# Reshaping a minibinder for a CBS domain-containing protein

A tyrosine stood out on this target, its ring offered from a loop between a helical patch and the open edge of a strand. The target was a CBS domain-containing protein from Dactylosporangium, possibly just one domain of it, and its partner was a 67-residue minibinder.

The target sequence: MSDLFVRDVMTAAVLVATPECRYQQIVDVLTGYDVSGLPVVDDNDHVIGMVSEADVLRPNGHDTARELMTSPAVTVDAAAPVGGAVDLMERHHLKRLAVTDGPDGRLVGIVTRRDILRHAVRGDETSRRDRPDDVLVQHYVAGAGSR

The starting binder: MNRTVRADGFEIRVRADEYRPGTIRMTVEVDFDADPEAMFREIDRLAEEVRRELEPDAINTIIRPSP

Computed backbone of the complex, before any changes:
């Protein structure tokens, strides 16, 4: 209603890369799953970087996620107000942020400007209607047509 | 919960642990060569099973490449 938190709008199923992921795996994921960025995580699911389409278009001889990633990743806490995520996106010129939980920052989701807009359009009038259990409503893309 | 699912020529390994009270972390390991639609279909099915059995407040799913 008056306070939306990042966890309320984020995508809670996240495709990730490990630092050892090879260039070909990363390209296959970005194109095959139609995602524009992959958080790079360590063995404890802490976010150490992000690999975007831009990173793979100019690999510069790099072959692993660790070498290709933009580091450090800009993250936002799941308990933060949505306005804080918007501020970070604007300040850093980013379309998405990795979402972390708590001070030790394990990855729990991804939030995009589209996620935020989608919930703003639904507003209070429709936000609770009949969607209490859809944690993983749309986490994949098969065919790109939205019409 | 620990589970291995085989479908359509690929394998998914899933661990579901209570990460914090009321929150389940589903850690999924899969070869990224798998068909994306088939992979997500199985992940959705497992998430529904977790919701029915454990009735969590939230599920966070991390989909990692297989070792």
């Amino acid at each position: 209603m008056s306070d939306l938190f990042v966890r309320d709008v984020m995508t809670a199923a996240v495709l990730v890369a490990t630092p050892e992921c090879r260039y070909q795996q990363i390209v296959d994921v970005l194109t095959g799953y139609d995602v524009s960025g992959l958080p790079v995580v360590d063995d404890n699911d802490h976010v150490i970087g992000m690999v975007s389409e831009a990173d793979v278009l100019r690999p510069n001889g790099h072959d692993t996620a660790r070498e290709l990633m933009t580091s450090p990743a800009v993250t936002v806490d799941a308990a933060a107000p949505v306005g804080g995520a918007v501020d970070l996106m604007e300040r850093h010129h980013l379309k998405r942020l990795a979402v972390t939980d708590g001070p030790d920052g394990r990855l729990v989701g991804i939030v995009t400007r589209r996620d935020i807009l989608r919930h703003a359009v639904r507003g209070d009038e429709t936000s609770r209607r009949d969607r209490p259990d859809d944690v993983l409503v749309q986490h994949y893309v098969a065919g790109a047509g939205s019409r | 919960m620990n589970r291995t699912v085989r479908a359509d020529g690929f394998e998914i390994r899933v661990r579901a642990d209570e990460y914090r009270p009321g929150t389940i972390r589903m850690t999924v390991e899969v070869d990224f060569d798998a068909d994306p639609e088939a992979m997500f279909r199985e992940i959705d099915r497992l998430a529904e099973e977790v919701r029915r059995e454990l009735e969590p407040d939230a599920i966070n799913t991390i989909i990692r490449p297989s070792p």

Every structure and outcome here was computed, with verdicts drawn from predicted complexes and never from a bench experiment.

At the outset, the binder's helix lay against that tyrosine, target Tyr33, while its fourth strand paired with target residues Ala12 to Val16. In each round, a script made replacements in the parent sequence, the best design up to that point, and the variant was compared with that parent. Residues belong to the binder unless identified as the target's.

## Round 1: phenylalanine 40 to arginine, isoleucine 62 to aspartate

The modelled interface deteriorated sharply, and the parent sequence stayed. Phe40, in the helix, had rested against target Tyr33 and Tyr140, and Ile62, in the fourth strand, against target Val16, Asp45 and Leu107. The variant could not be placed reliably. Putting charges into two largely nonpolar contacts was probably costly, though the blame could not be divided.

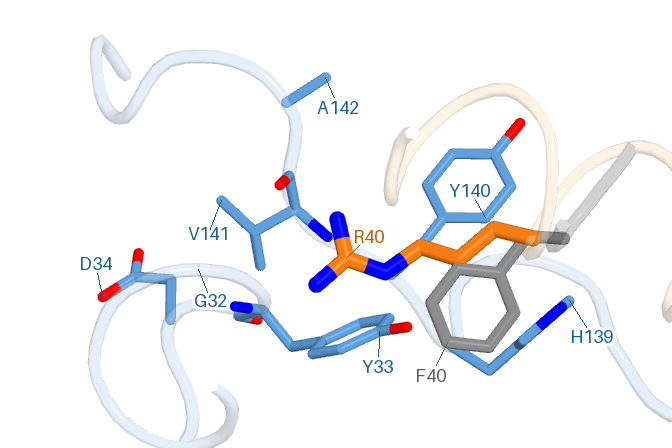
Phenylalanine 40 to arginine, laid onto the parent's pose near target Tyr33 and Tyr140, with the old side chain gray, the new one orange and target residues blue. Here and below, any dashes link polar atoms that lie close in one sampled model; only those that persist from model to model count as bonds in the text.

## Round 2: phenylalanine 32 to proline, threonine 61 to valine

Predicted affinity was essentially unchanged, so neither replacement was kept. Phe32, in a loop, had covered target Leu15 and Val29, whereas proline only grazed target Gln25. In the fourth strand, Val61 preserved threonine's backbone hydrogen bonds to target Ala12 and Val14, which need no side-chain hydroxyl. The binder shifted, and Phe40 reached target Leu136, Val137 and Val141, perhaps offsetting the losses.

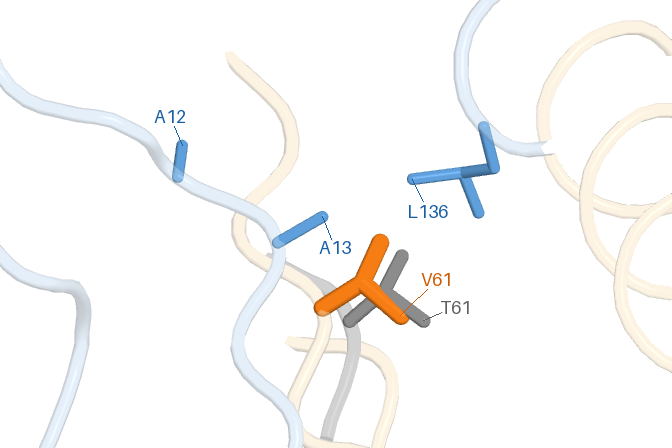
Threonine 61 to valine, with target Ala12, Ala13 and Leu136.

## Round 3: alanine 47 to glutamate, isoleucine 62 to alanine

Computed binding went down, and the pair was discarded. Position 47, in the helix, made only glancing contacts with either side chain. Ala62, however, gave up isoleucine's packing against target Val16 and Leu107. That lost nonpolar bulk was the likelier cause, and a new hydrogen bond from Asp44 to target His139 evidently did not compensate.

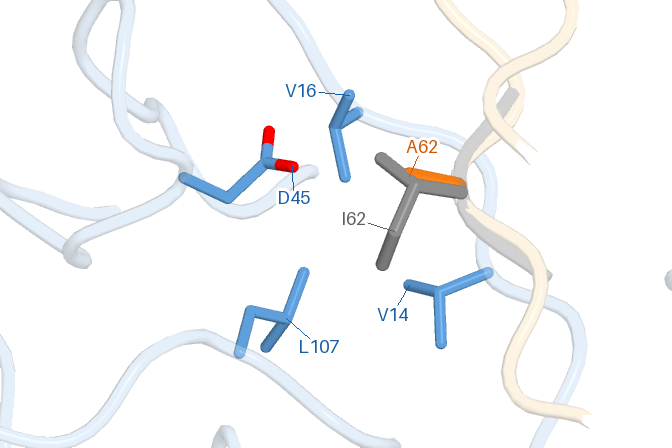
Isoleucine 62 to alanine, with target Val14, Val16, Asp45 and Leu107.

## Round 4: phenylalanine 40 to leucine, aspartate 44 to glutamate

Predicted affinity rose, and this variant became the parent sequence. Both positions lay in the helix. Leu40 still met target Tyr33 and Tyr140, while Glu44, like the aspartate, just brushed target Leu136. Nearby, Pro36 gained contact with target Gly32. A smaller side chain at 40 may have let the helix settle better, but the two replacements shared the credit.

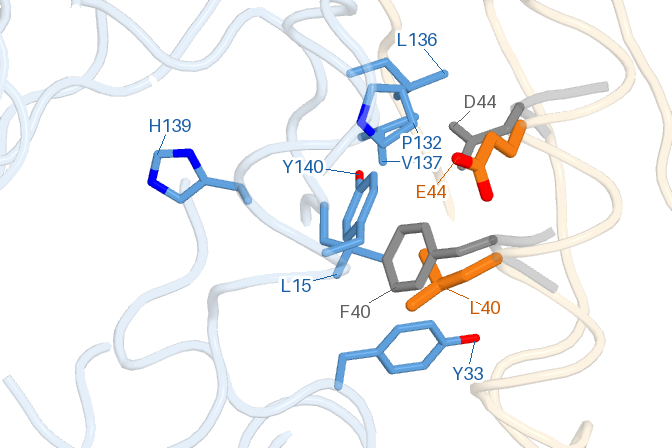
Phenylalanine 40 to leucine and aspartate 44 to glutamate, with target Tyr33, Leu136, Val137 and Tyr140.

## Round 5: asparagine 60 to leucine, threonine 61 to isoleucine

The modelled interface deteriorated, and the parent sequence stood. In the fourth strand, Leu60 leaned on target Val108 as asparagine had, and Ile61 kept both the backbone pairing and the contact with target Ala13. The binder moved somewhat, but the contacts offered no explanation for the decline.

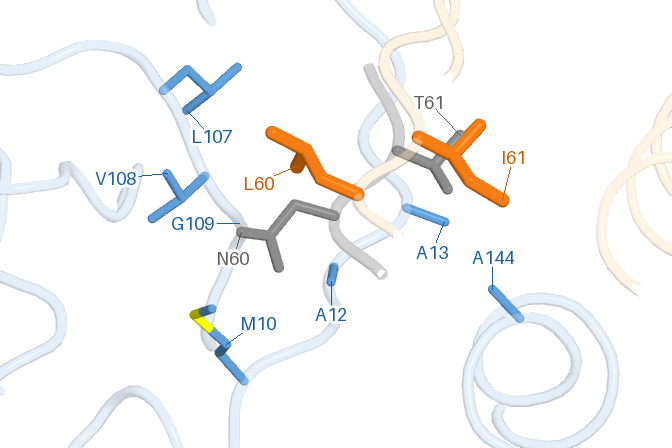
Asparagine 60 to leucine and threonine 61 to isoleucine, with target Ala12, Ala13 and Val108.

## Round 6: aspartate 33 to glycine, threonine 61 to isoleucine

Computed binding held level, and nothing was carried forward. Asp33, in a loop, had sat near the similarly negative target Asp28; glycine removed that charge and made no lasting contact. Ile61 again preserved the strand pairing. Either both replacements mattered little, or relief from repulsion cancelled a cost at 61.

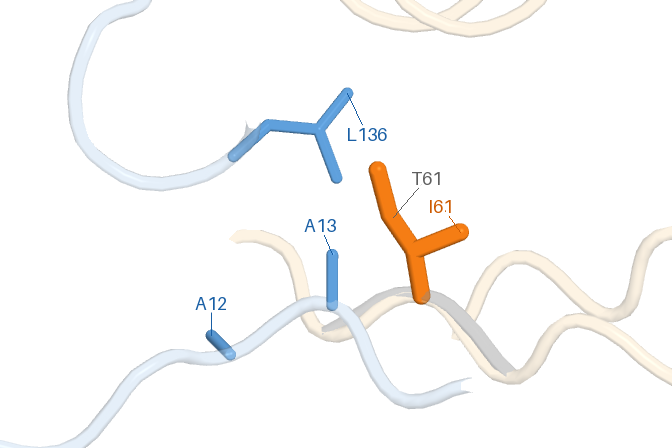
Threonine 61 to isoleucine, with target Ala12, Ala13 and Leu136.

## Round 7: arginine 20 to aspartate, threonine 61 to valine

Predicted affinity was lower, and the variant was set aside. Arg20, in the second strand, had formed a salt bridge with target Asp101, and aspartate turned this into a meeting of two negative charges. Since Val61 retained threonine's contacts and had already appeared in a neutral round, the charge reversal was the stronger suspect.

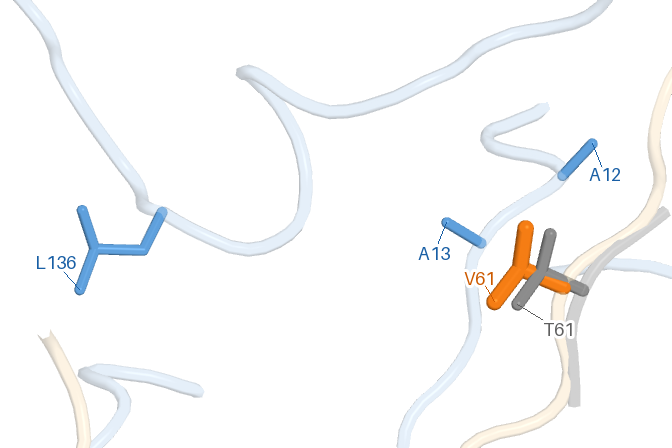
Threonine 61 to valine, beside target Ala12 and Ala13.

## Round 8: alanine 7 to valine, leucine 54 to tyrosine, asparagine 60 to leucine

The modelled interface improved, and all three replacements entered the parent sequence. Neither position 7, in the first strand, nor position 54, in the helix, had lasting contact with the target before or after. Leu60 offered target Val108 a more hydrophobic partner, yet it had also been part of the decline in round 5. The contacts left the gain unexplained, and an effect on the binder's own fold was possible.

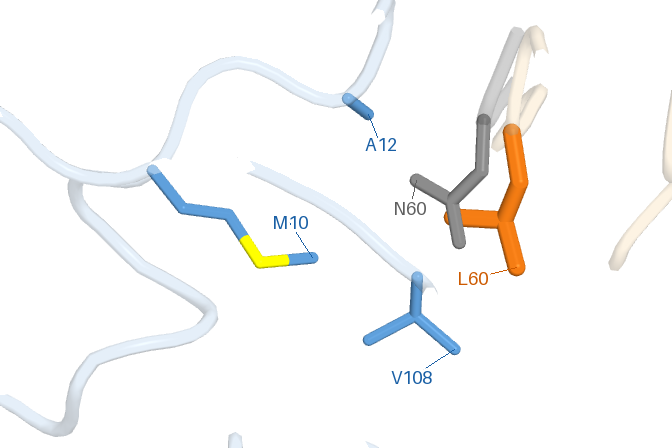
Asparagine 60 to leucine, with target Met10, Ala12 and Val108.

## Round 9: aspartate 33 to glycine, methionine 39 to valine

Computed binding went up, making this the new parent sequence. Gly33 removed the negative charge beside target Asp28, while helix position 39 only skimmed target Tyr33 as either residue. The gains appeared further along the helix: Glu37 met target Val137, Ile43 met target Leu136, and Glu44 hydrogen-bonded to that leucine's backbone. Arg25 lost a hydrogen bond to the backbone of target Leu107. The helix had apparently seated more closely, although glycine had brought no net gain in round 6 and could not be credited alone.

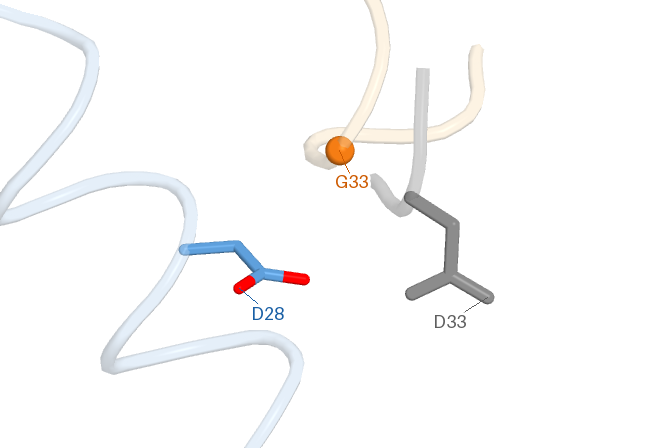
Aspartate 33 to glycine, beside target Asp28.

## Round 10: tyrosine 19 to glycine, leucine 40 to methionine, glutamate 44 to lysine

Predicted affinity fell steeply, and none of these was kept. Tyr19, in the second strand, had hydrogen-bonded to target Asp101 and lain against target Arg106 and Val108; glycine had no side chain to do either. Met40 held target Tyr33 but let go of target Leu136, Val137 and Tyr140. Lys44 lost glutamate's contacts with target Val135 and Leu136, including the hydrogen bond. Any of these losses could have contributed.

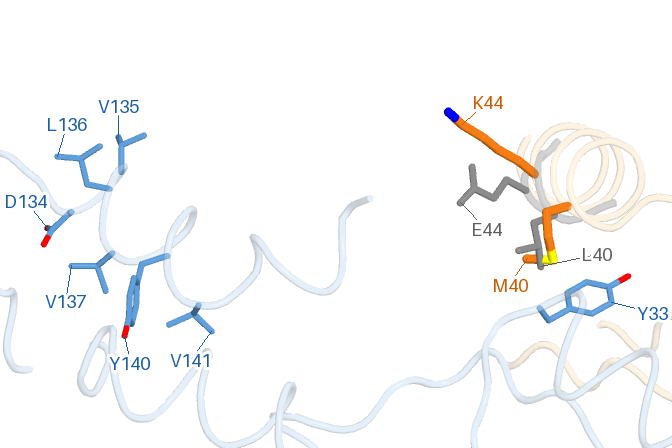
Leucine 40 to methionine and glutamate 44 to lysine, with target Tyr33, Val135, Leu136 and Tyr140.

## Round 11: glutamate 37 to methionine, arginine 41 to glutamine

Computed binding dropped, so the parent sequence remained. Glu37 had lain along target Val137 and Val141, with its helix neighbor Arg41 grazing the first of these. Neither new side chain stayed in touch, even though methionine might seem a natural match for valines. Leu40 and Glu44 also lost contacts, suggesting that this face of the helix loosened as a unit.

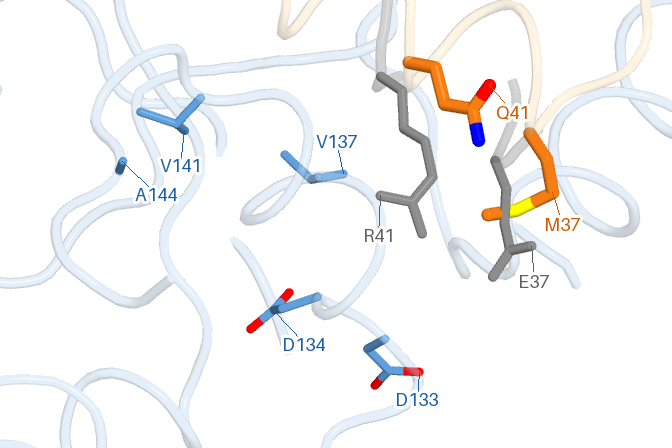
Glutamate 37 to methionine and arginine 41 to glutamine, with target Asp134, Val137 and Val141.

## Round 12: phenylalanine 32 to lysine, proline 36 to arginine

The modelled interface deteriorated severely, and the variant was dropped. Phe32 had rested on target Val29, and Pro36, early in the helix, had fitted against target Gly32 and Tyr33. No dependable complex emerged afterward. Two long, charged side chains probably suited these close nonpolar contacts poorly.

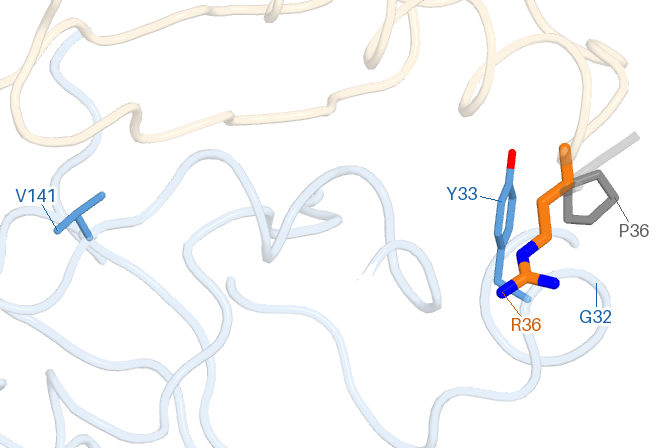
Proline 36 to arginine, with target Gly32, Tyr33 and Val141.

## Round 13: arginine 25 to phenylalanine, arginine 41 to glutamate

Predicted affinity was much lower, and both arginines were retained. Arg25, in the third strand, had made a salt bridge with target Asp45 despite sitting near the positive target Arg106. Phenylalanine lay against that arginine but forfeited the bridge. Glu41 made no lasting contact, and Glu37 and Glu44 lost interactions, as in round 11. Either replacement might therefore have done the damage.

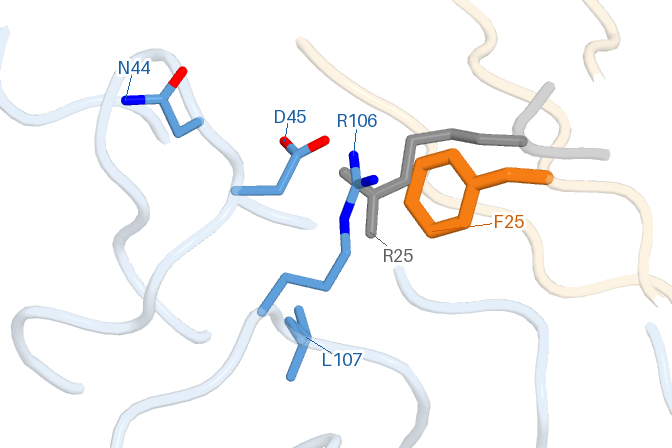
Arginine 25 to phenylalanine, with target Asp45, Arg106 and Leu107.

## Round 14: glutamate 44 to asparagine, leucine 60 to proline

Computed binding went far down, leaving the parent sequence in place. The shorter Asn44 lost glutamate's hold on target Val135 and Leu136, Pro60 left target Val108, and the binder adopted a different pose. Proline lacks a backbone amide hydrogen and fits strands poorly, so it may have disturbed the start of the pairing strand.

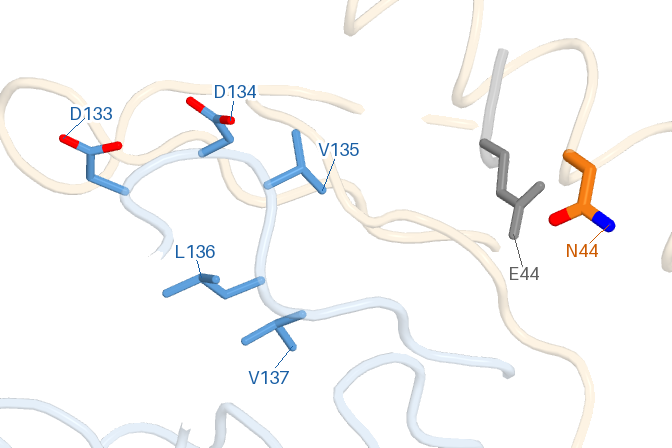
Glutamate 44 to asparagine, with target Asp134, Val135 and Leu136.

## Round 15: leucine 40 to phenylalanine, isoleucine 43 to threonine

Predicted affinity fell a long way, and the pair was rejected. The restored Phe40 touched target Tyr33 and Tyr140 but missed target Leu136 and Val137, which leucine had also reached. One helical turn away, the smaller, more polar Thr43 lost target Leu136, as did Glu44. This patch seemed to prefer aliphatic partners, though neither replacement was tested alone.

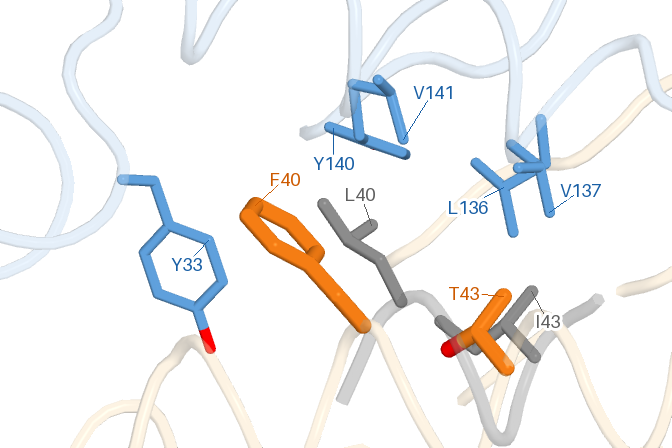
Leucine 40 to phenylalanine and isoleucine 43 to threonine, with target Tyr33, Leu136, Val137 and Tyr140.

## Round 16: proline 36 to phenylalanine, isoleucine 62 to tryptophan

The modelled interface deteriorated drastically, and the parent sequence was kept. Pro36 had nestled against target Gly32 and Tyr33, and Ile62 against target Val16 and Leu107. With large rings at both positions, the binder's placement became uncertain, possibly through crowding. Charged, smaller and larger residues at 62 had now all accompanied declines, always alongside another replacement.

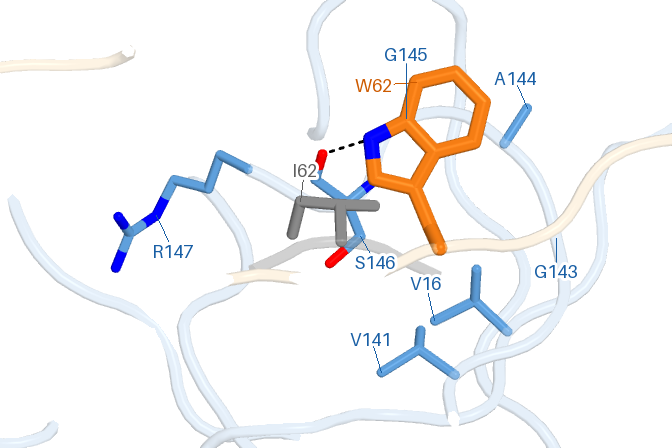
Isoleucine 62 to tryptophan, with target Val16, Val141 and Ala144.

## Round 17: arginine 64 to histidine, proline 65 to serine

Computed binding went down markedly, and neither replacement survived. At the end of the fourth strand, His64 still touched target Val16, but a hydrogen bond took the place of arginine's salt bridge to target Asp45. Ser65 gave up proline's packing on target Thr18 and Cys21. The binder shifted and lost contacts at Tyr19, Glu37 and Ile43, suggesting that this strand end helped position the whole interface.

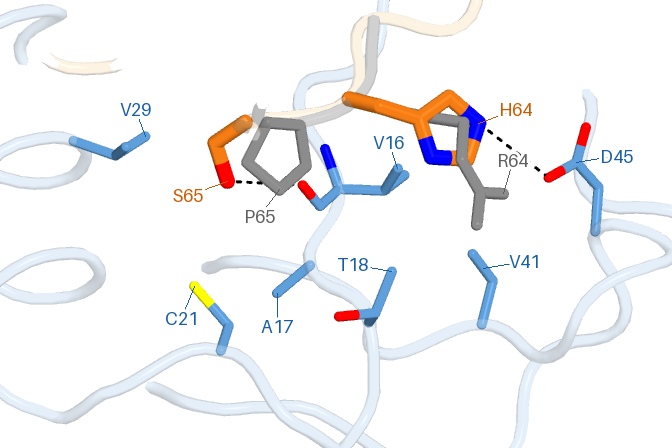
Arginine 64 to histidine and proline 65 to serine, with target Val16, Thr18, Cys21 and Asp45.

## Round 18: phenylalanine 32 to isoleucine, isoleucine 63 to valine, serine 66 to aspartate

Predicted affinity was far lower, so the parent sequence carried on. Ile32 kept target Val29 and added target Gln25. Val63 preserved the fourth strand's backbone bonds to target Val14 and Val16 but, being shorter, no longer packed against the former. In the tail, Asp66 lost serine's faint contact with target Gln25. Glu37 and Glu44 also lost contacts, so modest local changes may have unsettled the helix.

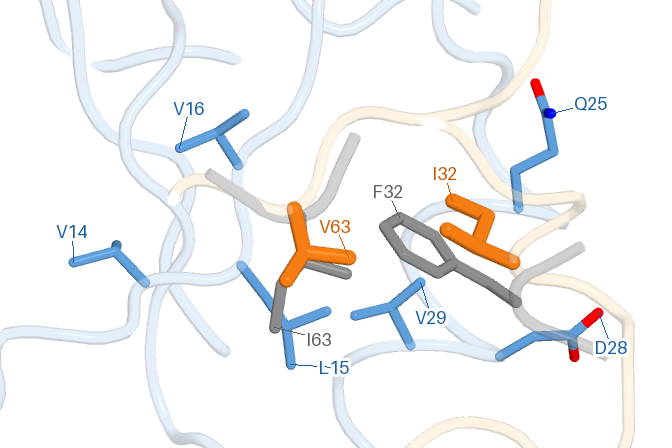
Phenylalanine 32 to isoleucine and isoleucine 63 to valine, with target Val14, Leu15, Gln25 and Val29.

## Round 19: phenylalanine 32 to isoleucine, serine 66 to alanine

The modelled interface deteriorated heavily, and this variant was also set aside. Ile32 again met target Gln25 and Val29, while Ala66 made no lasting contact. Glu37 and Leu40 slipped off target Val137, and Leu40 off target Leu136. Isoleucine was common to this round and the previous one, but so was the loss of Ser66. Because proline had been tolerated at 32 in an earlier parent, a strict need for an aromatic ring could not be inferred.

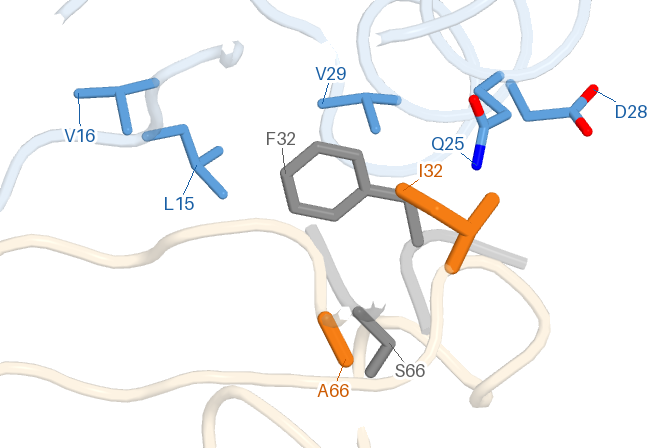
Phenylalanine 32 to isoleucine and serine 66 to alanine, with target Leu15, Gln25 and Val29.

## The resulting design

The best design was the one from round 9: MNRTVRVDGFEIRVRADEYRPGTIRMTVEVDFGADPEAVLREIERLAEEVRREYEPDAILTIIRPSP

It carried Leu40 and Glu44 from round 4, Val7, Tyr54 and Leu60 from round 8, and Gly33 and Val39 from round 9. Its interface was modelled with confidence, and its predicted affinity was far higher than that of the starting binder.

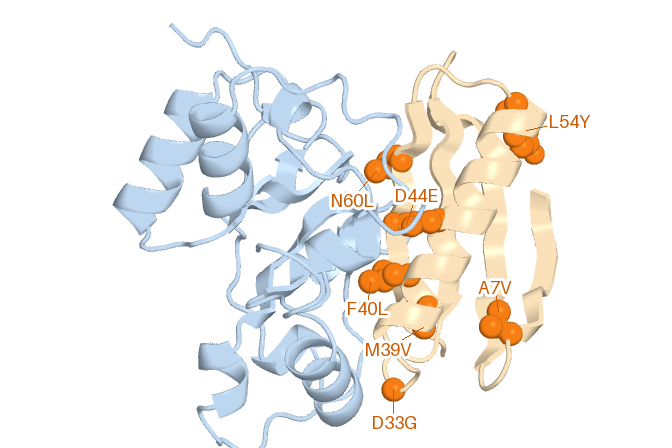
The whole final complex, with the target pale blue, the binder pale orange and the side chains that differ from the start shown as orange spheres.

## What this target wanted from a binder

Because replacements always came in groups, each preference remained an inference. The predictions favored a strand paired with target Ala12 to Val16 through the backbones of residues 61 and 63. Along it, they favored medium-sized, branched hydrophobic side chains, Ile62 and Ile63, followed by Pro65 against target Thr18 and Cys21. Position 61 kept its pairing with other branched residues but showed no gain over threonine.

On the helix, they favored a compact Pro36 beside target Gly32 and Tyr33, aliphatic Leu40 and Ile43 on the patch around target Leu136, and glutamates at 37 and 44, the latter long enough to reach the target's backbone. Around the edges, they favored Arg20 opposite target Asp101, Arg25 and Arg64 opposite target Asp45, and Tyr19 for both packing and hydrogen bonding. Keeping Phe32, Arg41 and Ser66 was the safer choice.

The predictions argued against charged or oversized side chains at 36 and 62, arginine at 40, proline at 60, and acidic residues facing the target's aspartates. They also argued against replacements that looked harmless locally but pulled the helix away from target Leu136 and Val137.